A nanobody against a WYL domain-containing protein

The starting design was a 113-residue nanobody (VHH) set against the strands and adjoining loops of a WYL domain-containing protein from Chloroflexota. All structures and outcomes described here were computed, with the effects judged at the modelled interface rather than measured. Residues are numbered sequentially along each chain, not by an antibody scheme.

Target sequence: MVSASEADAIIAEHKVIAVNLRWSRDGRNYRLDAAVLSLESGHMLRLRGFVGRTNRSLAVLFENTPIRKYTVHDRHRDPVSREVIRQPHKHYWDDDWQDKRVYIPDDIRTGDPNEELLDFLAECNIELNGRYLPGTFRELSMP

Starting design: QVQLQESGGGLVQAGGSLRLSCAASGNTFSIDMYGWYRQAPGKEREFVAAIFSNGGTVYADSVKGRFTISRDNAKNTVYLQMNSLKPEDTAVYYCASIESEYWGQGTQVTVSS

Here is the predicted structure of the unmutated complex.
């Protein structure tokens, strides 16, 4: 199991995505999935994204564990502070609560999933060494 | 799905050279990232080198200038040319498909002093 200190260390390492990033359609929803390589340790990670009509998320996973997550959806209650959060928030790994600890971000521009992705990459120290092909998300805006 | 098979390991004297090959099967070779990792007895697996779909490369500091990773898309093969080998390079070398997270079975490299 990944410890909180190990997860934070991995997030701090310089990482790269070496392919073009694009959103793929999945029915009415959109998904993104790319390998991420940590340049100092060689850890293999995944970037996963989801955009749906009522929710969206971004995550960095190590060994199938989400060590950092950003979500925009319905409310979430932080298990330690017990604060109910209805705004966009991030999840971080905690040894006692795993990925259920959350906070309200002030470093990600919310509203446009394309900007959220780029800000999330920057916060996770992920360099895109390929092209980002922005999503239009047309199926979400049609009645 | 990707299957990976390493070859080219063996015993070599310090200062010598070896070329490792990693044959990949599957229909995503040209768009995947490949890497070489190594594991010495009693140690954690460590990163050696990676090659991106666009031809870019990354090396661990311990091998820069001595090792070269390359790919041949026509043969679906990734190579690791290892020059100026040192006893510290002794390990089982693994090829990995980084995008798909598949691993080969490994090939032993032993460098005698």
């Amino acid at each position: 199991m990944v410890s909180a200190s190990e997860a934070d260390a991995i997030i701090a390492e310089h990482k790269v995505i070496a392919v073009n990033l694009r959103w793929s359609r999945d029915g009415r929803n959109y998904r993104l999935d790319a390998a991420v390589l940590s340049l100092e340790s060689g850890h293999m990670l995944r970037l996963r994204g989801f955009v749906g009509r009522t929710n969206r998320s971004l995550a960095v996973l190590f060994e199938n564990t989400p060590i950092r997550k950003y979500t925009v959806h319905d409310r979430h209650r932080d298990p330690v502070s017990r604060e109910v959060i209805r705004q966009p928030h991030k999840h971080y790994w905690d040894d006692d609560w795993q990925d259920k600890r959350v906070y309200i971000p002030d470093d990600i521009r919310t509203g446009d999933p394309n900007e959220e992705l780029l800000d999330f990459l920057a916060e996770c120290n992920i360099e895109l060494n390929g092209r980002y092909l922005p999503g239009t998300f047309r199926e979400l805006s049609m009645p | 799905q990707v299957q990976l098979q390493e070859s080219g390991g063996g015993l070599v004297q310090a200062g010598g050279s070896l070329r490792l090959s990693c044959a990949a099967s599957g229909n995503t070779f040209s768009i995947d990232m490949y890497g070489w990792y190594r594991q010495a007895p009693g140690k954690e697996r460590e990163f050696v080198a990676a090659i991106f779909s666009n031809g870019g490369t990354v090396y661990a500091d311990s091998v820069k200038g001595r090792f070269t990773i390359s790919r041949d898309n026509a043969k679906n093969t990734v190579y690791l040319q290892m020059n100026s080998l040192k006893p510290e390079d002794t390990a089982v070398y693994y090829c990995a498909s980084i995008e798909s997270e598949y691993w080969g079975q490994g090939t032993q490299v032993t460098v005698s002093s």

The binder used its framework as well as its loops. Framework residues Y37, F47 and W103 covered the target's L37, G42 and M44, with Y37 hydrogen bonding to the G42 backbone. In CDR1, M33 lay against target A18 and A35, while in CDR2, F52 met target V16 and A18 and V58 met target L39. In CDR3, I98 rested on target L37 and M44, and E101 also touched M44. The binder's E99 lay against target A35, hydrogen bonded to its backbone, and held target R46 through both a salt bridge and its own backbone.

Round 1 tried S53D+E99M, and the binder was predicted to bind much less avidly than the start. S53 had only grazed target A18 and V19, whereas E99 had made polar bonds to A35 and R46. The variant could not be placed reliably, so its contacts are unknown. Methionine cannot form a salt bridge, and aspartate would bring charge beside nonpolar residues, but neither mutation can be singled out. Both were dropped.

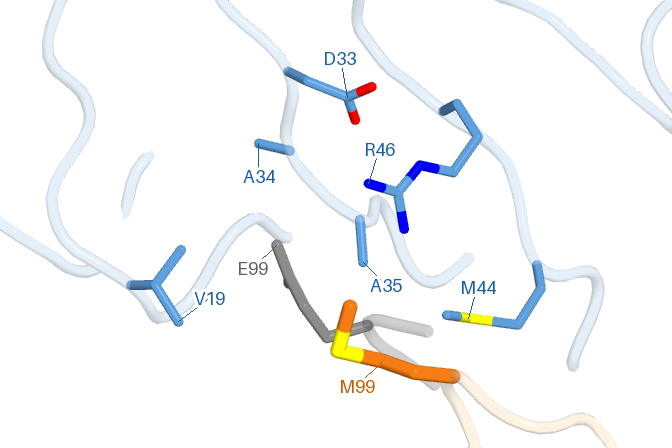
E99M near target A35, M44 and R46, with the old side chain in gray, the new one in orange and the target's residues in blue. Here and below, any dashes link polar atoms that lie close in one sampled model; the text counts only contacts that most of the models share.

In round 2, the binder with E101D fell far below the starting design in the prediction. E101 had leaned on target M44, and with aspartate the model found no convincing arrangement of the complex. The mutation keeps the charge and removes just one methylene, so the lost reach seems a thin explanation for so large an effect. E101 stayed.

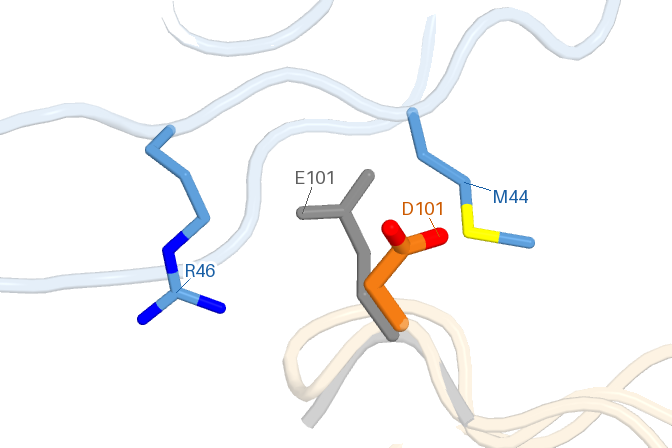
E101D near target M44 and R46, with the variant laid onto the earlier design's pose.

Round 3 tested S53G+V58S, and binding rose in the model. Glycine gave up the faint contact of S53 with target A18 and V19, and serine only brushed target L39, where valine had packed. Thinner contacts do not explain a gain, though smaller side chains may have let CDR2 settle more comfortably. The pair was carried forward as the best design so far.

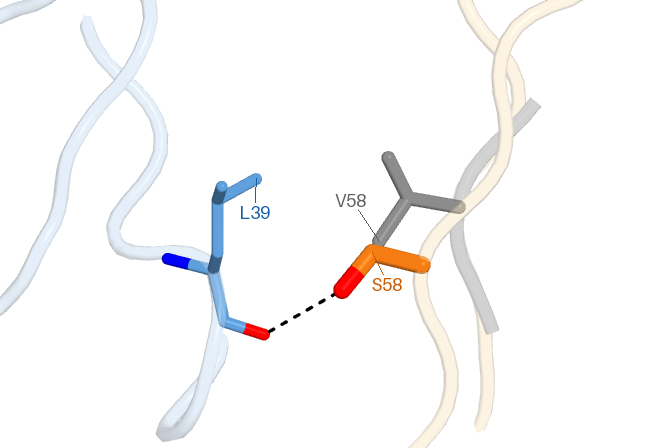
V58S beside target L39.

In round 4, the F52Y+S58Q variant's predicted binding was far weaker than that of the best design so far. F52 had sat on target V16 and A18, and S58 had lightly touched L39. No dependable pose emerged afterwards. A hydroxyl added beside a nonpolar patch or a longer side chain beside L39 could each have been hard to accommodate. Neither was kept.

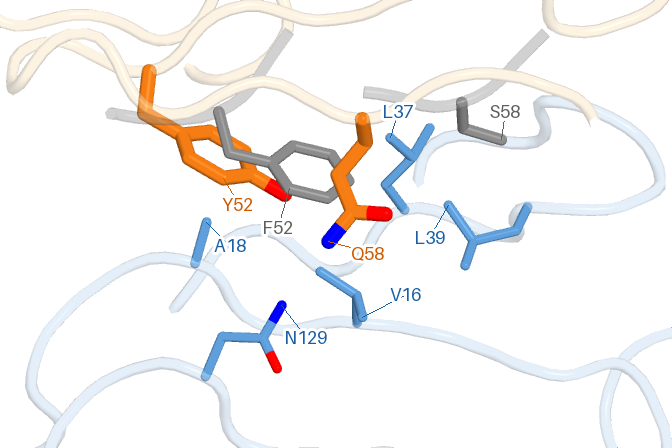
F52Y+S58Q with target V16, A18, L37, L39 and N129.

Round 5 assessed I98V, and the modelled binder performed like the best design so far. Valine reached target L37 and M44 just as isoleucine had. Both are hydrophobic and branched at the beta carbon, and the extra carbon of isoleucine apparently contributed little. I98 was retained.

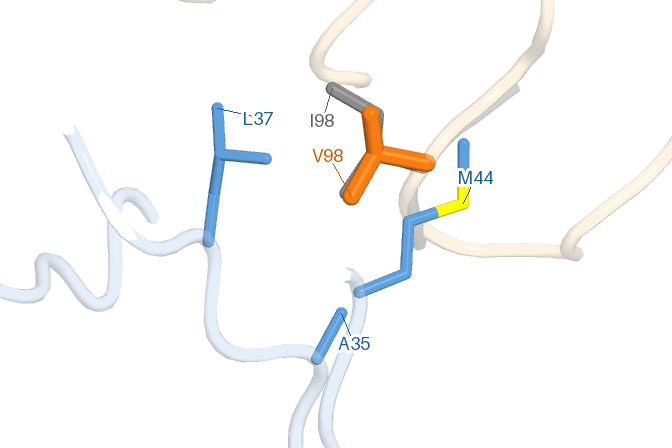
I98V with target A35, L37 and M44.

In round 6, M33R appeared in the model to leave the binder far worse at binding. Methionine had lain on target A18 and A35, while the arginine variant had no trustworthy placement. The alanines offer no partner for a positive charge, so burying one there was probably costly. M33 stayed.

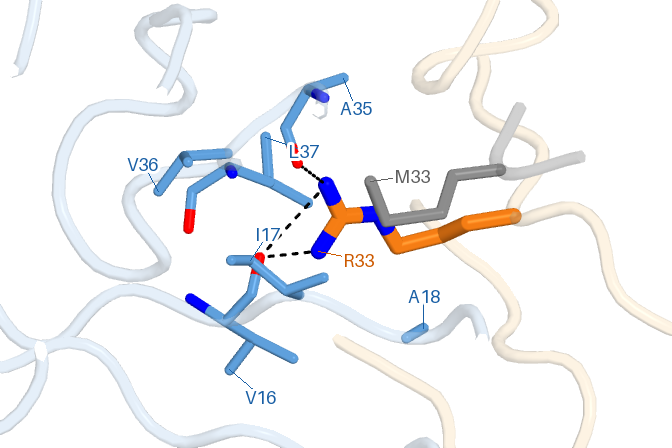
M33R among target V16, A18, A35 and L37.

With I31Y in round 7, the binder was expected to bind much as before. Isoleucine and tyrosine alike only skimmed target V19, which suggests a position at the rim with room for a ring but little for it to grip. The mutation was not adopted.

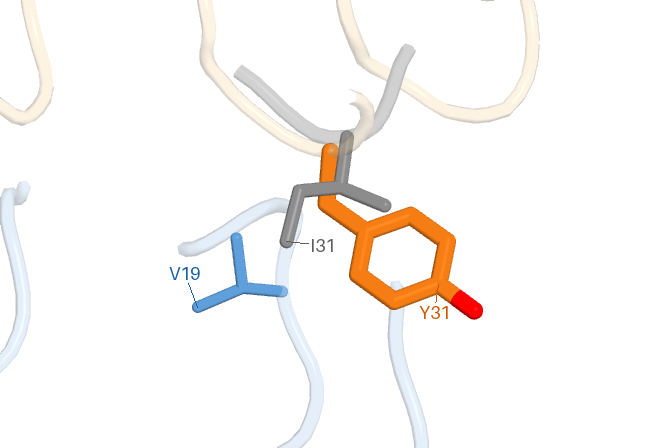
I31Y beside target V19.

In round 8, the binder with F52L+E99Q was predicted to outbind the best design so far. Leucine kept the contact with target V16 but lost the one phenylalanine had with A18. Glutamine preserved the backbone hydrogen bond to target R46, while both it and the binder's M33 came away from A35. The starting salt bridge was already absent from the parent design, so removing the charge may have cost little. The contacts do not account for the gain or show which mutation produced it. Both were carried forward.

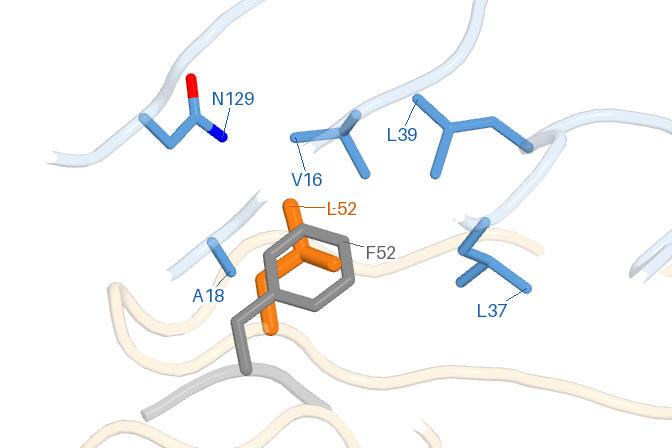
F52L with target V16, A18, L37, L39 and N129.

Round 9 tried I31V+I98L, and predicted binding dropped. V31 grazed target A18 as well as V19, and L98 still met target L37 and M44. The binder's M33 and Q99 regained A35, but its E101 lost M44. Leucine branches farther from the backbone than isoleucine and may have shifted CDR3, although I31V could also have contributed. The pair was discarded.

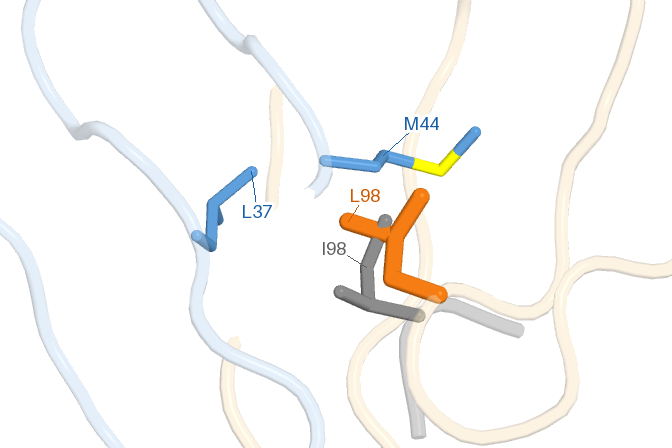
I98L with target L37 and M44.

In round 10, the S58L+I98F variant's computed binding lagged far behind the best design so far. S58, which by then hydrogen bonded to the target's L39 backbone, became a leucine lying on L37 and L39. F98 kept target L37 and M44 and added a backbone hydrogen bond to R46. Elsewhere, the binder's F47 exchanged target S41 for L37, L52 reached A18, and Q99 bonded to the A35 backbone, but Y37 lost M44. The added bulk seems to have rearranged the interface, and the new contacts did not compensate. Neither mutation was kept.

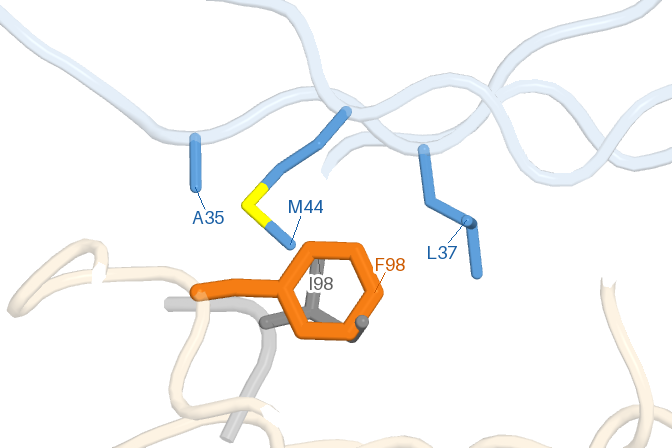
I98F with target A35, L37 and M44.

Round 11 assessed Y34F, and the binder was predicted to perform like the best design so far. Neither ring made lasting contact with the target, so the hydroxyl had no evident role at the interface. The neighbouring M33 regained target A35 without apparent benefit, and Y34 was retained.

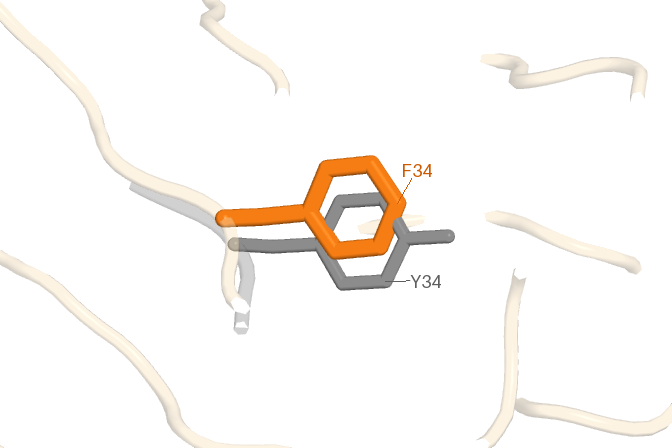
Y34F, with no target residue close enough to be drawn.

In round 12, G53P appeared to leave the modelled binder better at binding. Glycine had made no consistent contact, whereas proline rested on target A18. Its small nonpolar ring suits an alanine surface, and it may also have stiffened CDR2 in a useful shape. As the only mutation, it can take the credit, and it joined the best design so far.

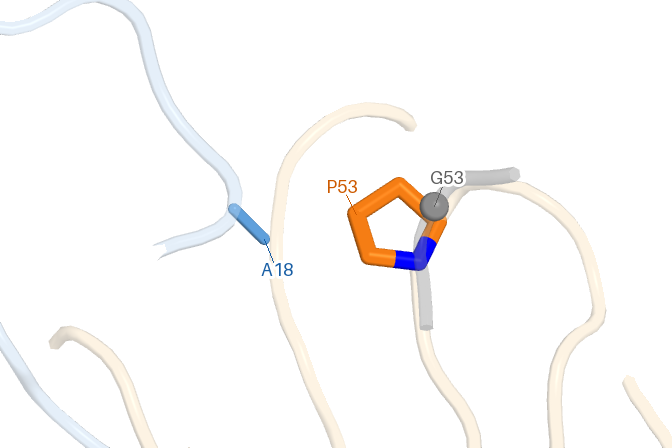
G53P beside target A18.

Round 13 returned to E101D, and the binder was expected to bind about as well as the best design so far. Aspartate touched target M44 as glutamate had. The same mutation had fared far worse in round 2, so its effect either depended on the surrounding design or reflected uncertainty in that earlier prediction. E101 stayed.

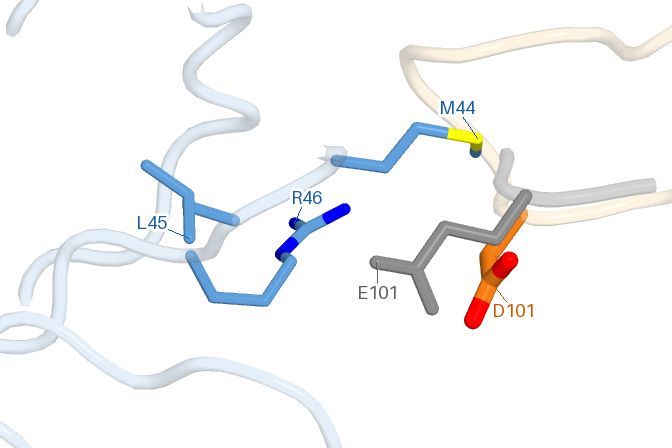
E101D with target M44, L45 and R46.

In round 14, the binder with T28D+I98V matched the best design so far in the prediction. Position 28 stayed clear of the target with either side chain, and valine again kept the contacts of I98 with target L37 and M44. The added charge was probably too remote to matter. Neither mutation was adopted.

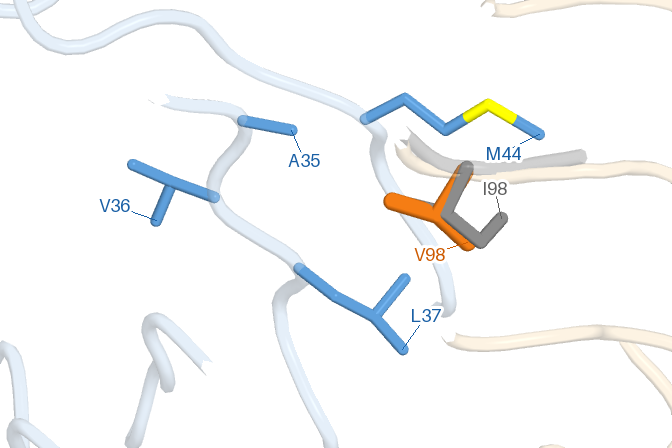
I98V with target A35, V36, L37 and M44.

Round 15 tested A50I+N54Q, and modelled binding fell sharply. A50 had just reached target L37, whereas isoleucine pressed on L37 and L39. Glutamine lost the light contact of N54 with target N129, and the binder's L52 came off target V16. The larger residue at 50 may have wedged CDR2 away, though it was not tested alone. Both were dropped.

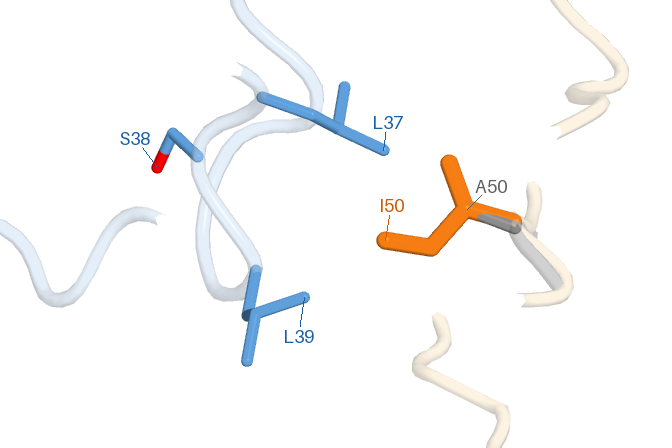
A50I with target L37, S38 and L39.

In round 16, the N54D variant's predicted binding was level with the best design so far. Aspartate turned a glancing contact with target N129 into a hydrogen bond. A bond at the edge of an interface competes with water, which may be why it brought no clear gain. N54 was retained.

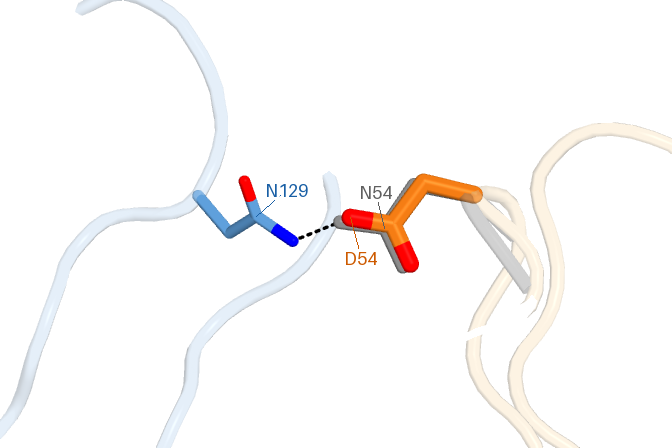
N54D beside target N129.

Round 17 assessed M33R+E101S, and the binder was predicted to do far worse than the best design so far. M33 had been resting on target A18 and L37, and E101 on M44. The variant's position on the target could not be resolved. Arginine at 33 was the likelier cause, given its effect alone in round 6, but serine may have added to the loss. Neither was kept.

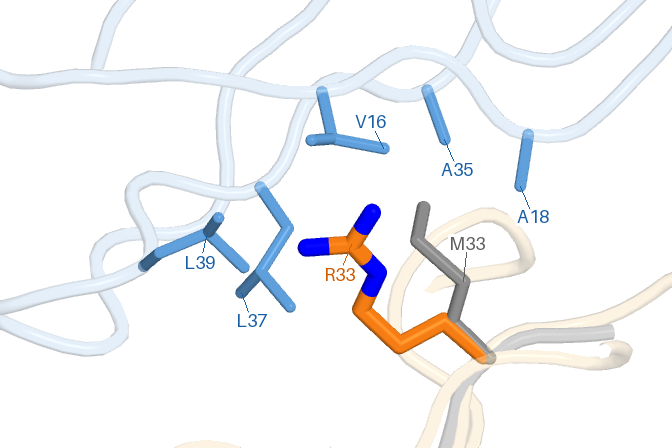
M33R with target V16, A18, A35, L37 and L39, the variant laid onto the earlier design's pose.

In round 18, S30R+I98V appeared in the model to leave the binder no better or worse at binding. Position 30 made no sustained contact as serine or arginine. Valine at 98 held target L37 but this time lost M44, with no evident penalty. The pair was not adopted.

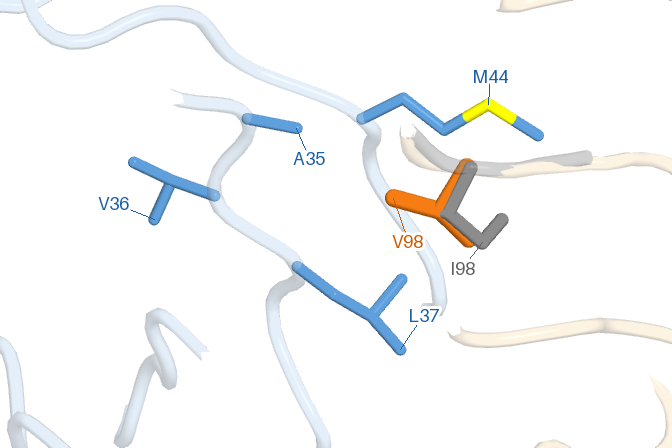
I98V with target A35, V36, L37 and M44.

The best design overall was the one from round 12, carrying F52L+S53P+V58S+E99Q relative to the start. It was predicted to bind far better than the starting design, and its interface was modelled with confidence.

Final design: QVQLQESGGGLVQAGGSLRLSCAASGNTFSIDMYGWYRQAPGKEREFVAAILPNGGTSYADSVKGRFTISRDNAKNTVYLQMNSLKPEDTAVYYCASIQSEYWGQGTQVTVSS

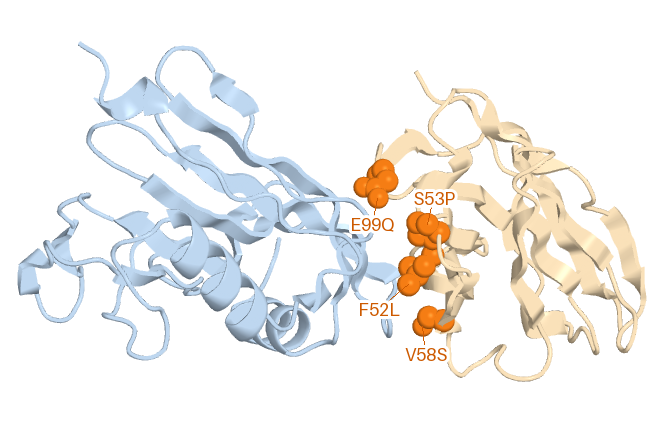
The whole final complex, with the target in pale blue, the binder in pale orange and the side chains that differ from the start as orange spheres.

For this target, the predictions favor a close, mostly nonpolar fit over its V16, A18, L37 and M44. On the binder, that means methionine at 33 against target A18 and L37, leucine at 52 against V16, proline at 53 against A18, and isoleucine or valine at 98 by L37 and M44. The framework's Y37, F47 and W103 covered the target's E40 to G42 and M44, but were never varied, so their best side chains remain unknown.

The polar anchors in the favored design all involved backbone: binder Y37 to the backbone of target G42, S58 to that of L39, and the backbone of Q99 to R46. Small, polar serine suited position 58 and neutral glutamine suited 99, although these and L52 each arrived in a pair. No salt bridge to R46 appeared necessary. Position 101 sat on target M44, with glutamate the safer choice, while the mutations tried at 28, 30 and 34, along with I31Y and N54D, made little difference.

The predictions argue most clearly against arginine at 33. Less certainly, because these came in pairs, they argue against aspartate at 53, methionine at 99, tyrosine at 52, larger residues at 50 and 58, and leucine or phenylalanine at 98. Adding bulk to gain contacts was not rewarded where existing contacts were lost along the way.